Designing a minibinder against a MarR family regulator

The starting design is an 81-residue minibinder that rests its second helix, its third strand and an adjoining loop against a MarR family transcriptional regulator from Enterobacteriaceae. All structures and binding effects described here are computed, not measured.

Target sequence, possibly a single domain of the protein: MVKPTEEEVITLLEYHGNCMTYQLANLIFANRFYQNPVTTSQVLRLMKKMEAAGKVKRVKSAYAVMICWALTTKEAV

Starting binder sequence: SERFLKETEKLLKAAAKEYIAADPAYEGIVLAIRLFSRDGKLYVKINGREYPLLPVPGEDEQARAFLLYQGMSVVRDILEN

A model of the two together, with the target as the first chain:
Amino acid sequence: MVKPTEEEVITLLEYHGNCMTYQLANLIFANRFYQNPVTTSQVLRLMKKMEAAGKVKRVKSAYAVMICWALTTKEAV
Amino acid sequence: SERFLKETEKLLKAAAKEYIAADPAYEGIVLAIRLFSRDGKLYVKINGREYPLLPVPGEDEQARAFLLYQGMSVVRDILEN
């Protein structure tokens, strides 16, 4: 089992924009050419770690109770 | 096709039921699940909410496995959030 990585998540959020956790799991699996799937649980744990480090933030989704993730933009101060 | 989606929907419903039954924390949870296509895009609808999915290449066993995987990713996200 190959865990999701921060690099995979950052690349996907840069390319696709904001994603829900399940969307990241699906994209990671597709980007691994349908090999070494991850679970939504594994991605959620990684996203919480990245959130605590200030690398991602939660944003509102109008049609889902699910968490939607965005890269934390380096603040223009 | 509608038949491909309907067959995969049956598998997804069975997989979700098994997943829920395996964990006492989910006791009593029922998910109303549908797979459908609209305007060339794939969706899973669970308890009245529609969740977009990635396209699948064709309608073979590999495509069905990927569609089933995506449906279960949504199920897991709902249950774990």

Along the binder's helix, Phe66 and Tyr69 meet target Phe29, Gln70 and Ser73 hydrogen-bond to target Asn26, and Glu80 reaches target Ser41. The target's Tyr22 lies among the binder's Tyr51, Pro52, Ser73, Val74 and Asp77. Each candidate makes one or more replacements in the best binder so far, the incumbent, and is judged against it.

What happens when Q70M and D77E are made together in the second helix? The pair is predicted to be harmful. Met70 still touches target Asn26 but loses glutamine's hydrogen bond. Glu77 keeps aspartate's contacts and adds target Thr21, while other binder residues lose packing against target Tyr22, Ser41 and Ile67. Either replacement could be responsible, and neither is kept.

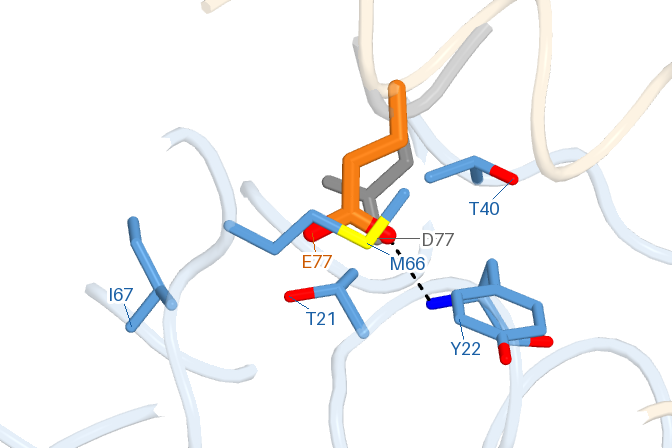
D77E, with the old side chain in gray, the new one in orange, and target Thr21, Tyr22, Thr40, Met66 and Ile67 in blue. Each close-up shows one of several predicted models, with close polar atoms joined by dashes; the description keeps to bonds found in a majority of the models.

How does V74Y fare in the same helix? It is predicted to be very harmful. Valine sits against target Tyr22, whereas the tyrosine candidate cannot be placed reliably on the target. The space may be too tight for an aromatic ring.

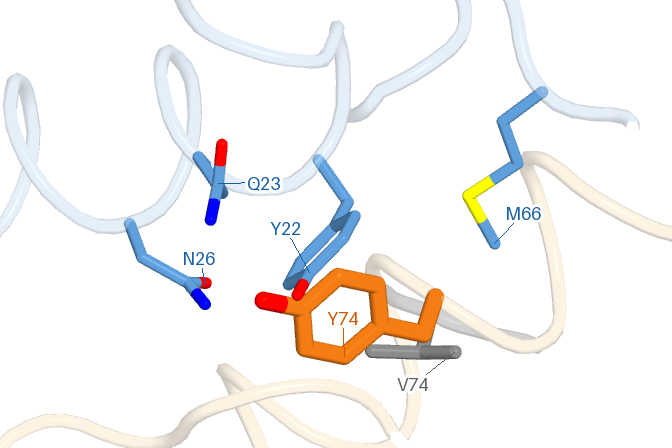
V74Y laid onto the earlier design's pose, near target Tyr22, Gln23, Asn26 and Met66.

What does L53T do in the loop after the third strand? The replacement is predicted to be harmful. Leucine only grazes target Tyr22 and Asn26, and threonine makes no lasting contact. So small a difference at the interface does not explain the result.

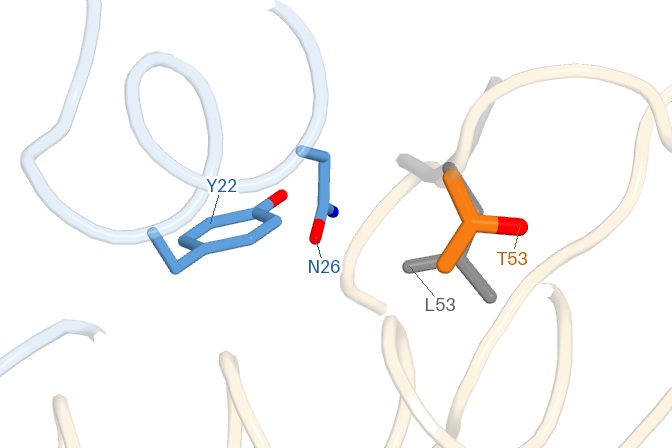
L53T beside target Tyr22 and Asn26.

What comes of Y69W in the second helix? This candidate is predicted to be helpful and becomes the incumbent. Tryptophan keeps tyrosine's contacts with target Phe29 and Pro37 and its hydrogen bond to the Val38 backbone, trading Ala25 and Asn26 for packing against Val38 and Thr39. The broader ring plausibly covers this target loop better. Elsewhere, binder Gln62 gains target Tyr34 and binder Phe66 gains target Ala30, while binder Asn81 leaves target Ile67.

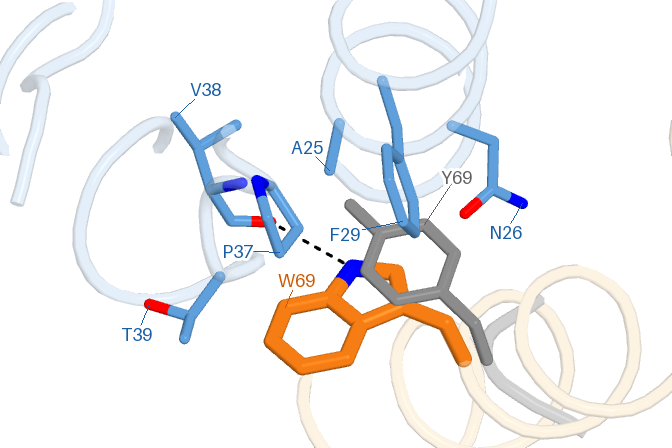
Y69W among target Ala25, Asn26, Phe29, Pro37, Val38 and Thr39.

How do P57R in the loop and Q62Y in the helix work together? They are predicted to be strongly harmful. In the incumbent, both positions lean against target Tyr34, and neither new side chain holds a contact. Binder Arg49 also loses target Tyr63, and binder Phe66 loses target Ala30. Uncovering Tyr34 is a possible cause, though the two replacements cannot be separated.

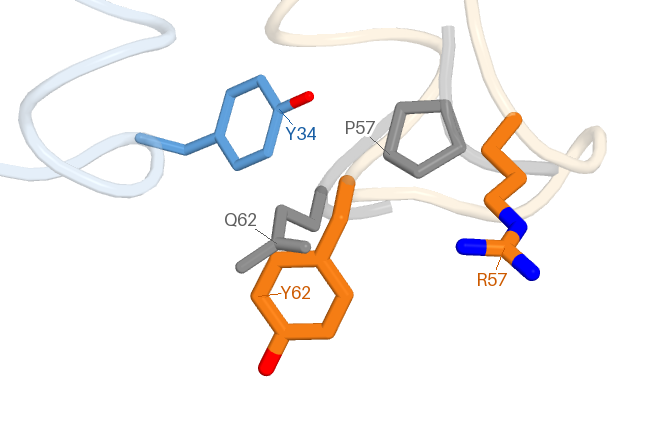
Q62Y and P57R around target Tyr34.

What is the effect of Q70H in the helix? A very harmful one is predicted. Glutamine lies against target Asn26 and hydrogen-bonds to it, but with histidine no dependable binding arrangement emerges. Histidine can form hydrogen bonds too, so the difficulty may lie in fitting its ring among these particular neighbors.

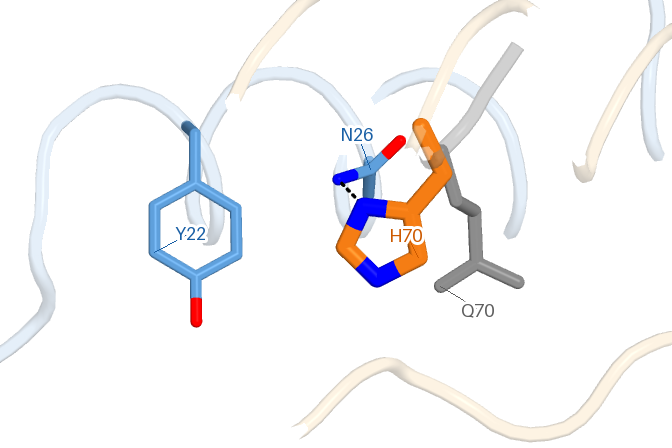
Q70H near target Tyr22 and Asn26.

How does V74Y behave now that the binder carries Trp69? It is again predicted to be very harmful. Valine's contact with target Tyr22 gives way to a complex of uncertain geometry. The same outcome in two backgrounds supports the inference that this position has little spare room.

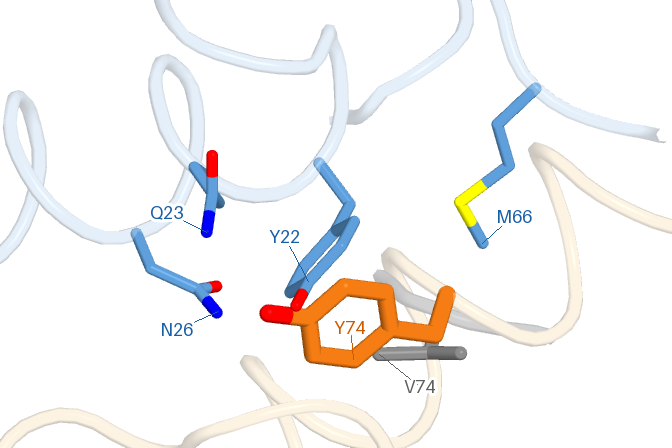
V74Y superimposed on the earlier design's pose, with target Tyr22, Gln23, Asn26 and Met66.

What follows from W69K? This replacement is predicted to be severely harmful. Lysine retains the contact with target Pro37 and the hydrogen bond to the Val38 backbone, but loses the packing against Phe29, Val38 and Thr39. Other contacts with target Tyr63, Tyr34 and Ala30 disappear, although one with Ile67 returns. A hydrogen-bond donor without a broad ring seems insufficient here.

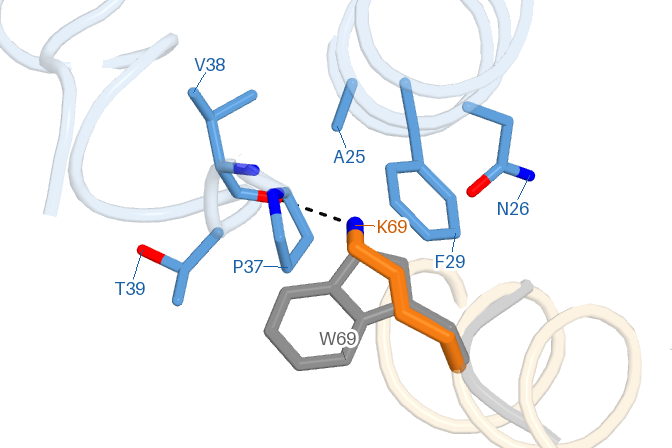
W69K with target Phe29, Pro37, Val38 and Thr39.

What if the helix takes F66R and Q70H at once? The combination is predicted to be helpful, and both join Trp69 in the incumbent. Arg66 keeps phenylalanine's contacts with target Phe29 and Tyr34 but not Ala30, and its flat, charged end may suit those aromatic rings. His70 stays against target Asn26, now hydrogen-bonding through its own backbone. Binder Val56 takes over from Gln62 on target Tyr34, and binder Trp69 loses its packing against target Val38. Since Q70H alone is predicted to be very harmful, histidine's value appears to depend on position 66, one turn away.

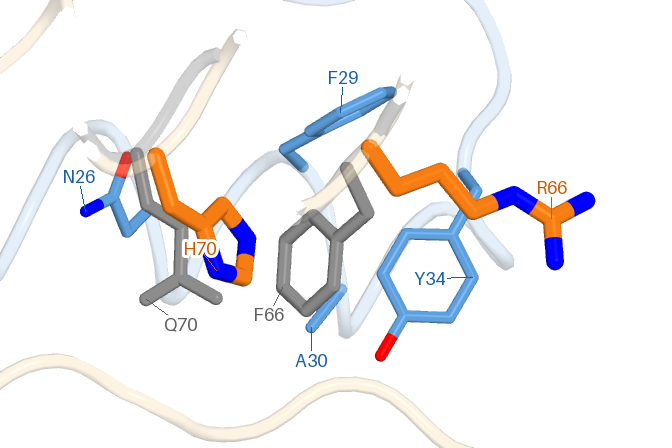
F66R and Q70H facing target Asn26, Phe29, Ala30 and Tyr34.

What does W69Y, a return to the starting residue, do in this setting? It is predicted to be harmful. Tyrosine touches target Phe29, Pro37 and Val38, but lacks tryptophan's reach to Thr39 and its hydrogen bond to the Val38 backbone. The larger ring again seems the better match for this loop.

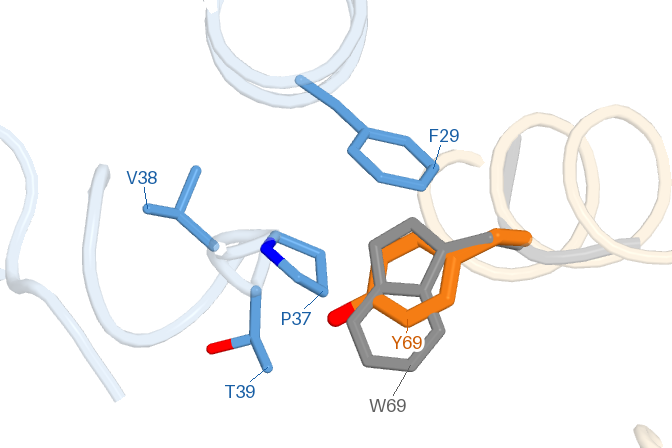
W69Y against target Phe29, Pro37, Val38 and Thr39.

How does the binder's loop respond to L53M? The replacement is predicted to be harmless but no improvement, so Leu53 stays. Methionine gives up leucine's faint contact with target Tyr22 and Asn26, while binder His70 gains target Phe29. Its flexible, nonpolar chain may simply be a closer stand-in for leucine than threonine is.

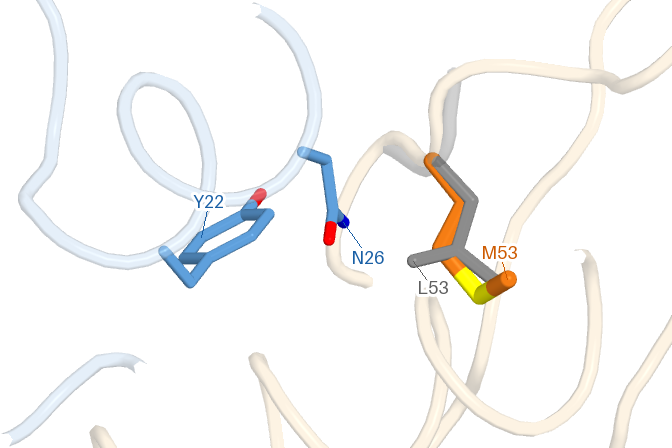
L53M beside target Tyr22 and Asn26.

What about E50D in the strand with S73Q in the helix? This pair is predicted to be harmless, about level with the incumbent, and is not carried forward. Asp50 hydrogen-bonds through its backbone to target Tyr63, which glutamate only brushes. Gln73 exchanges serine's hydrogen bond to target Asn26 for packing and adds hydrogen bonds to target Thr40. Binder Trp69, however, loses its bond to target Val38, so gains and losses may cancel.

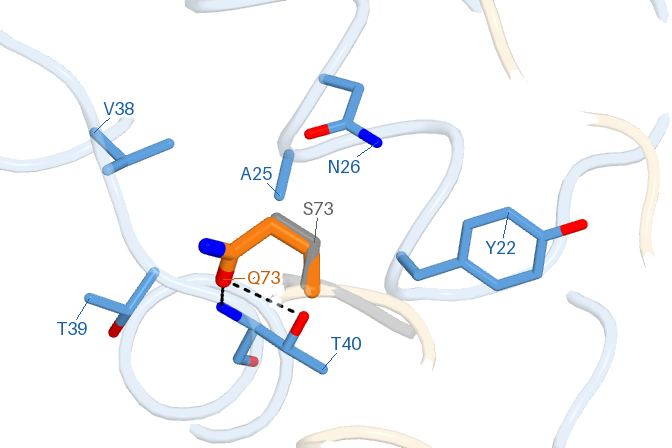
S73Q among target Tyr22, Asn26, Val38 and Thr40.

Where do R49M in the strand and H70R in the helix lead? Together they are predicted to be very harmful. In the incumbent, Arg49 skims target Tyr63, Ala64 and Val65, and His70 engages target Asn26. The candidate has no trustworthy placement on the target, so its contacts cannot show which replacement is at fault.

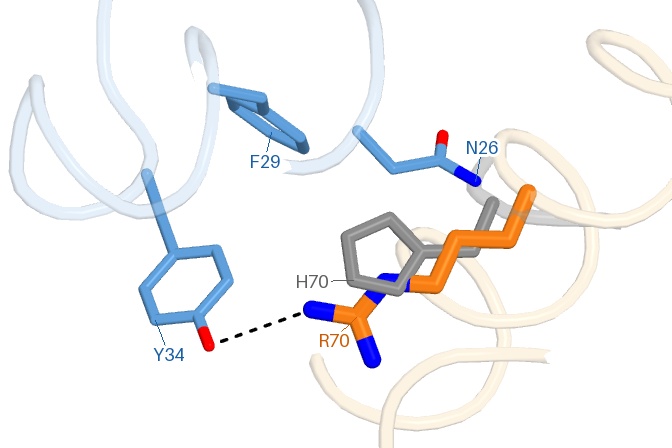
H70R near target Asn26, Phe29 and Tyr34.

How does R49A fare alongside L53F? The candidate is predicted to be strongly harmful. Both original residues lie at the fringe of the interface, neither new one holds onto the target, and binder Pro57 loses target Tyr34. The binder's loop may shift, but the direct contacts hardly account for so large an effect.

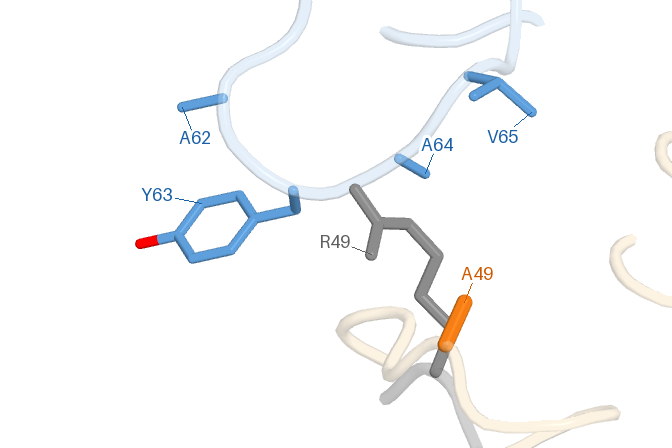
R49A opposite target Ala62, Tyr63, Ala64 and Val65.

What does P57D do in the loop? It is predicted to be severely harmful. Proline rests against target Tyr34, whereas aspartate finds no stable partner. Binder Val56 loses Tyr34 as well, and binder Arg66 parts from target Phe29. Proline's rigid, nonpolar ring probably both suits the tyrosine and helps hold its neighbors in place.

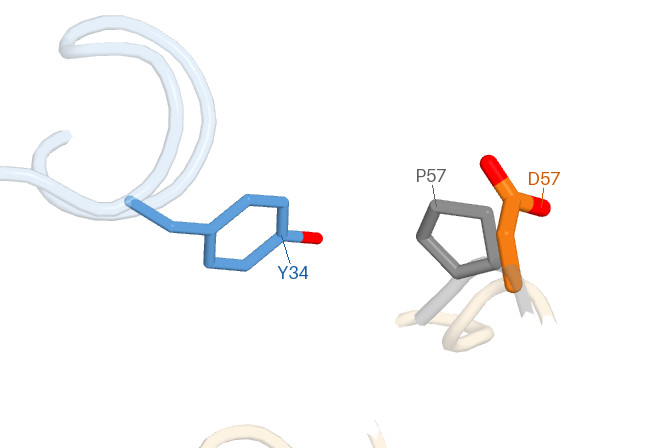
P57D next to target Tyr34.

What happens with H70Q while the binder keeps Arg66? Restoring glutamine is predicted to be harmful. Like histidine, it touches and hydrogen-bonds to target Asn26, but binder Val56 and Pro57 both leave target Tyr34. This isolates a contribution from histidine in the presence of Arg66, perhaps through the seating of the binder's loop.

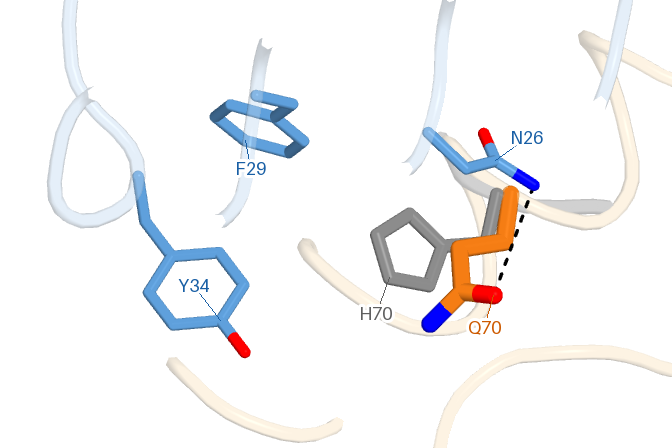
H70Q with target Asn26, Phe29 and Tyr34.

What is the result of E80L at the end of the helix? The replacement is predicted to be helpful and enters the incumbent. Glutamate touches and hydrogen-bonds to target Ser41, while leucine forgoes the bond and nestles against target Thr40, Ser41 and Leu44. Wider nonpolar contact appears to be worth more here than a polar interaction that competes with water.

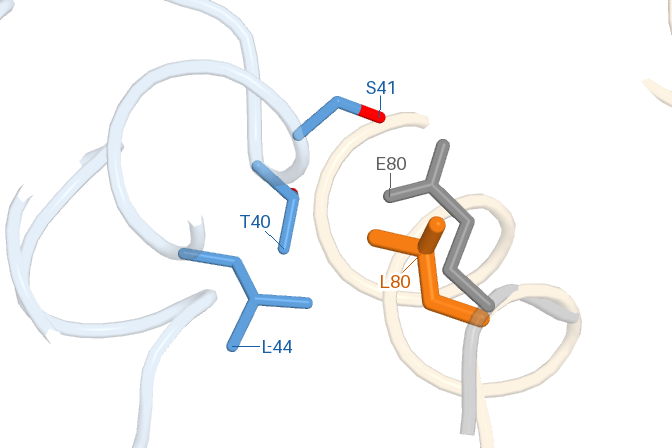
E80L against target Thr40, Ser41 and Leu44.

How does Y51L fare in the third strand? It is predicted to be very harmful, and Tyr51 stays. Tyrosine spans target Tyr22, Tyr63 and Met66, whereas leucine no longer reaches Tyr22. Losing that meeting of aromatic rings is the likely cost.

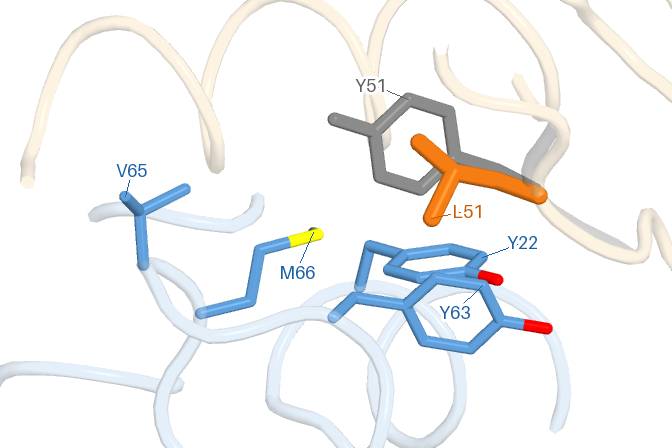
Y51L among target Tyr22, Tyr63, Val65 and Met66.

The best design overall carries F66R, Y69W, Q70H and E80L. It is predicted to be far better than the start, with a confidently modelled interface.

Final binder sequence: SERFLKETEKLLKAAAKEYIAADPAYEGIVLAIRLFSRDGKLYVKINGREYPLLPVPGEDEQARARLLWHGMSVVRDILLN

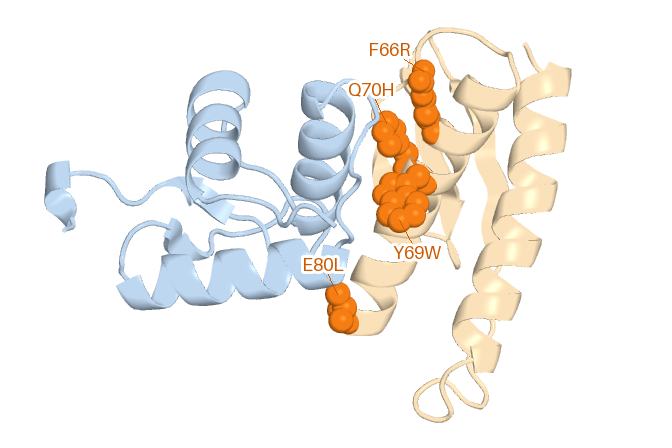
The whole final complex, with the target in pale blue, the binder in pale orange, and side chains that differ from the start as orange spheres.

What, then, does this target want from a binder? Around target Tyr22, the predictions favor an aromatic residue at binder position 51 and a compact one at 74. The hydrogen bonds from binder Pro52, Ser73 and Asp77 persist in the final design, though none of these residues is tested alone. At 69, tryptophan is favored for covering target Phe29 and the loop from Pro37 to Thr39 while bonding to its backbone. Near target Asn26 and Tyr34, the preference is for binder Arg66 and His70 as a pair, with proline at 57. At 80, nonpolar leucine is preferred for the patch around target Leu44.

The predictions disfavor a bulky ring at binder position 74, leucine at 51, lysine at 69, a charged residue at 57, and His70 without Arg66. They also suggest care at 49 and 53, where contact is slight yet only the conservative L53M is tolerated among the candidates tried. Extra hydrogen bonds do not by themselves promise better predicted binding, so each replacement is best judged together with what its neighbors gain or lose.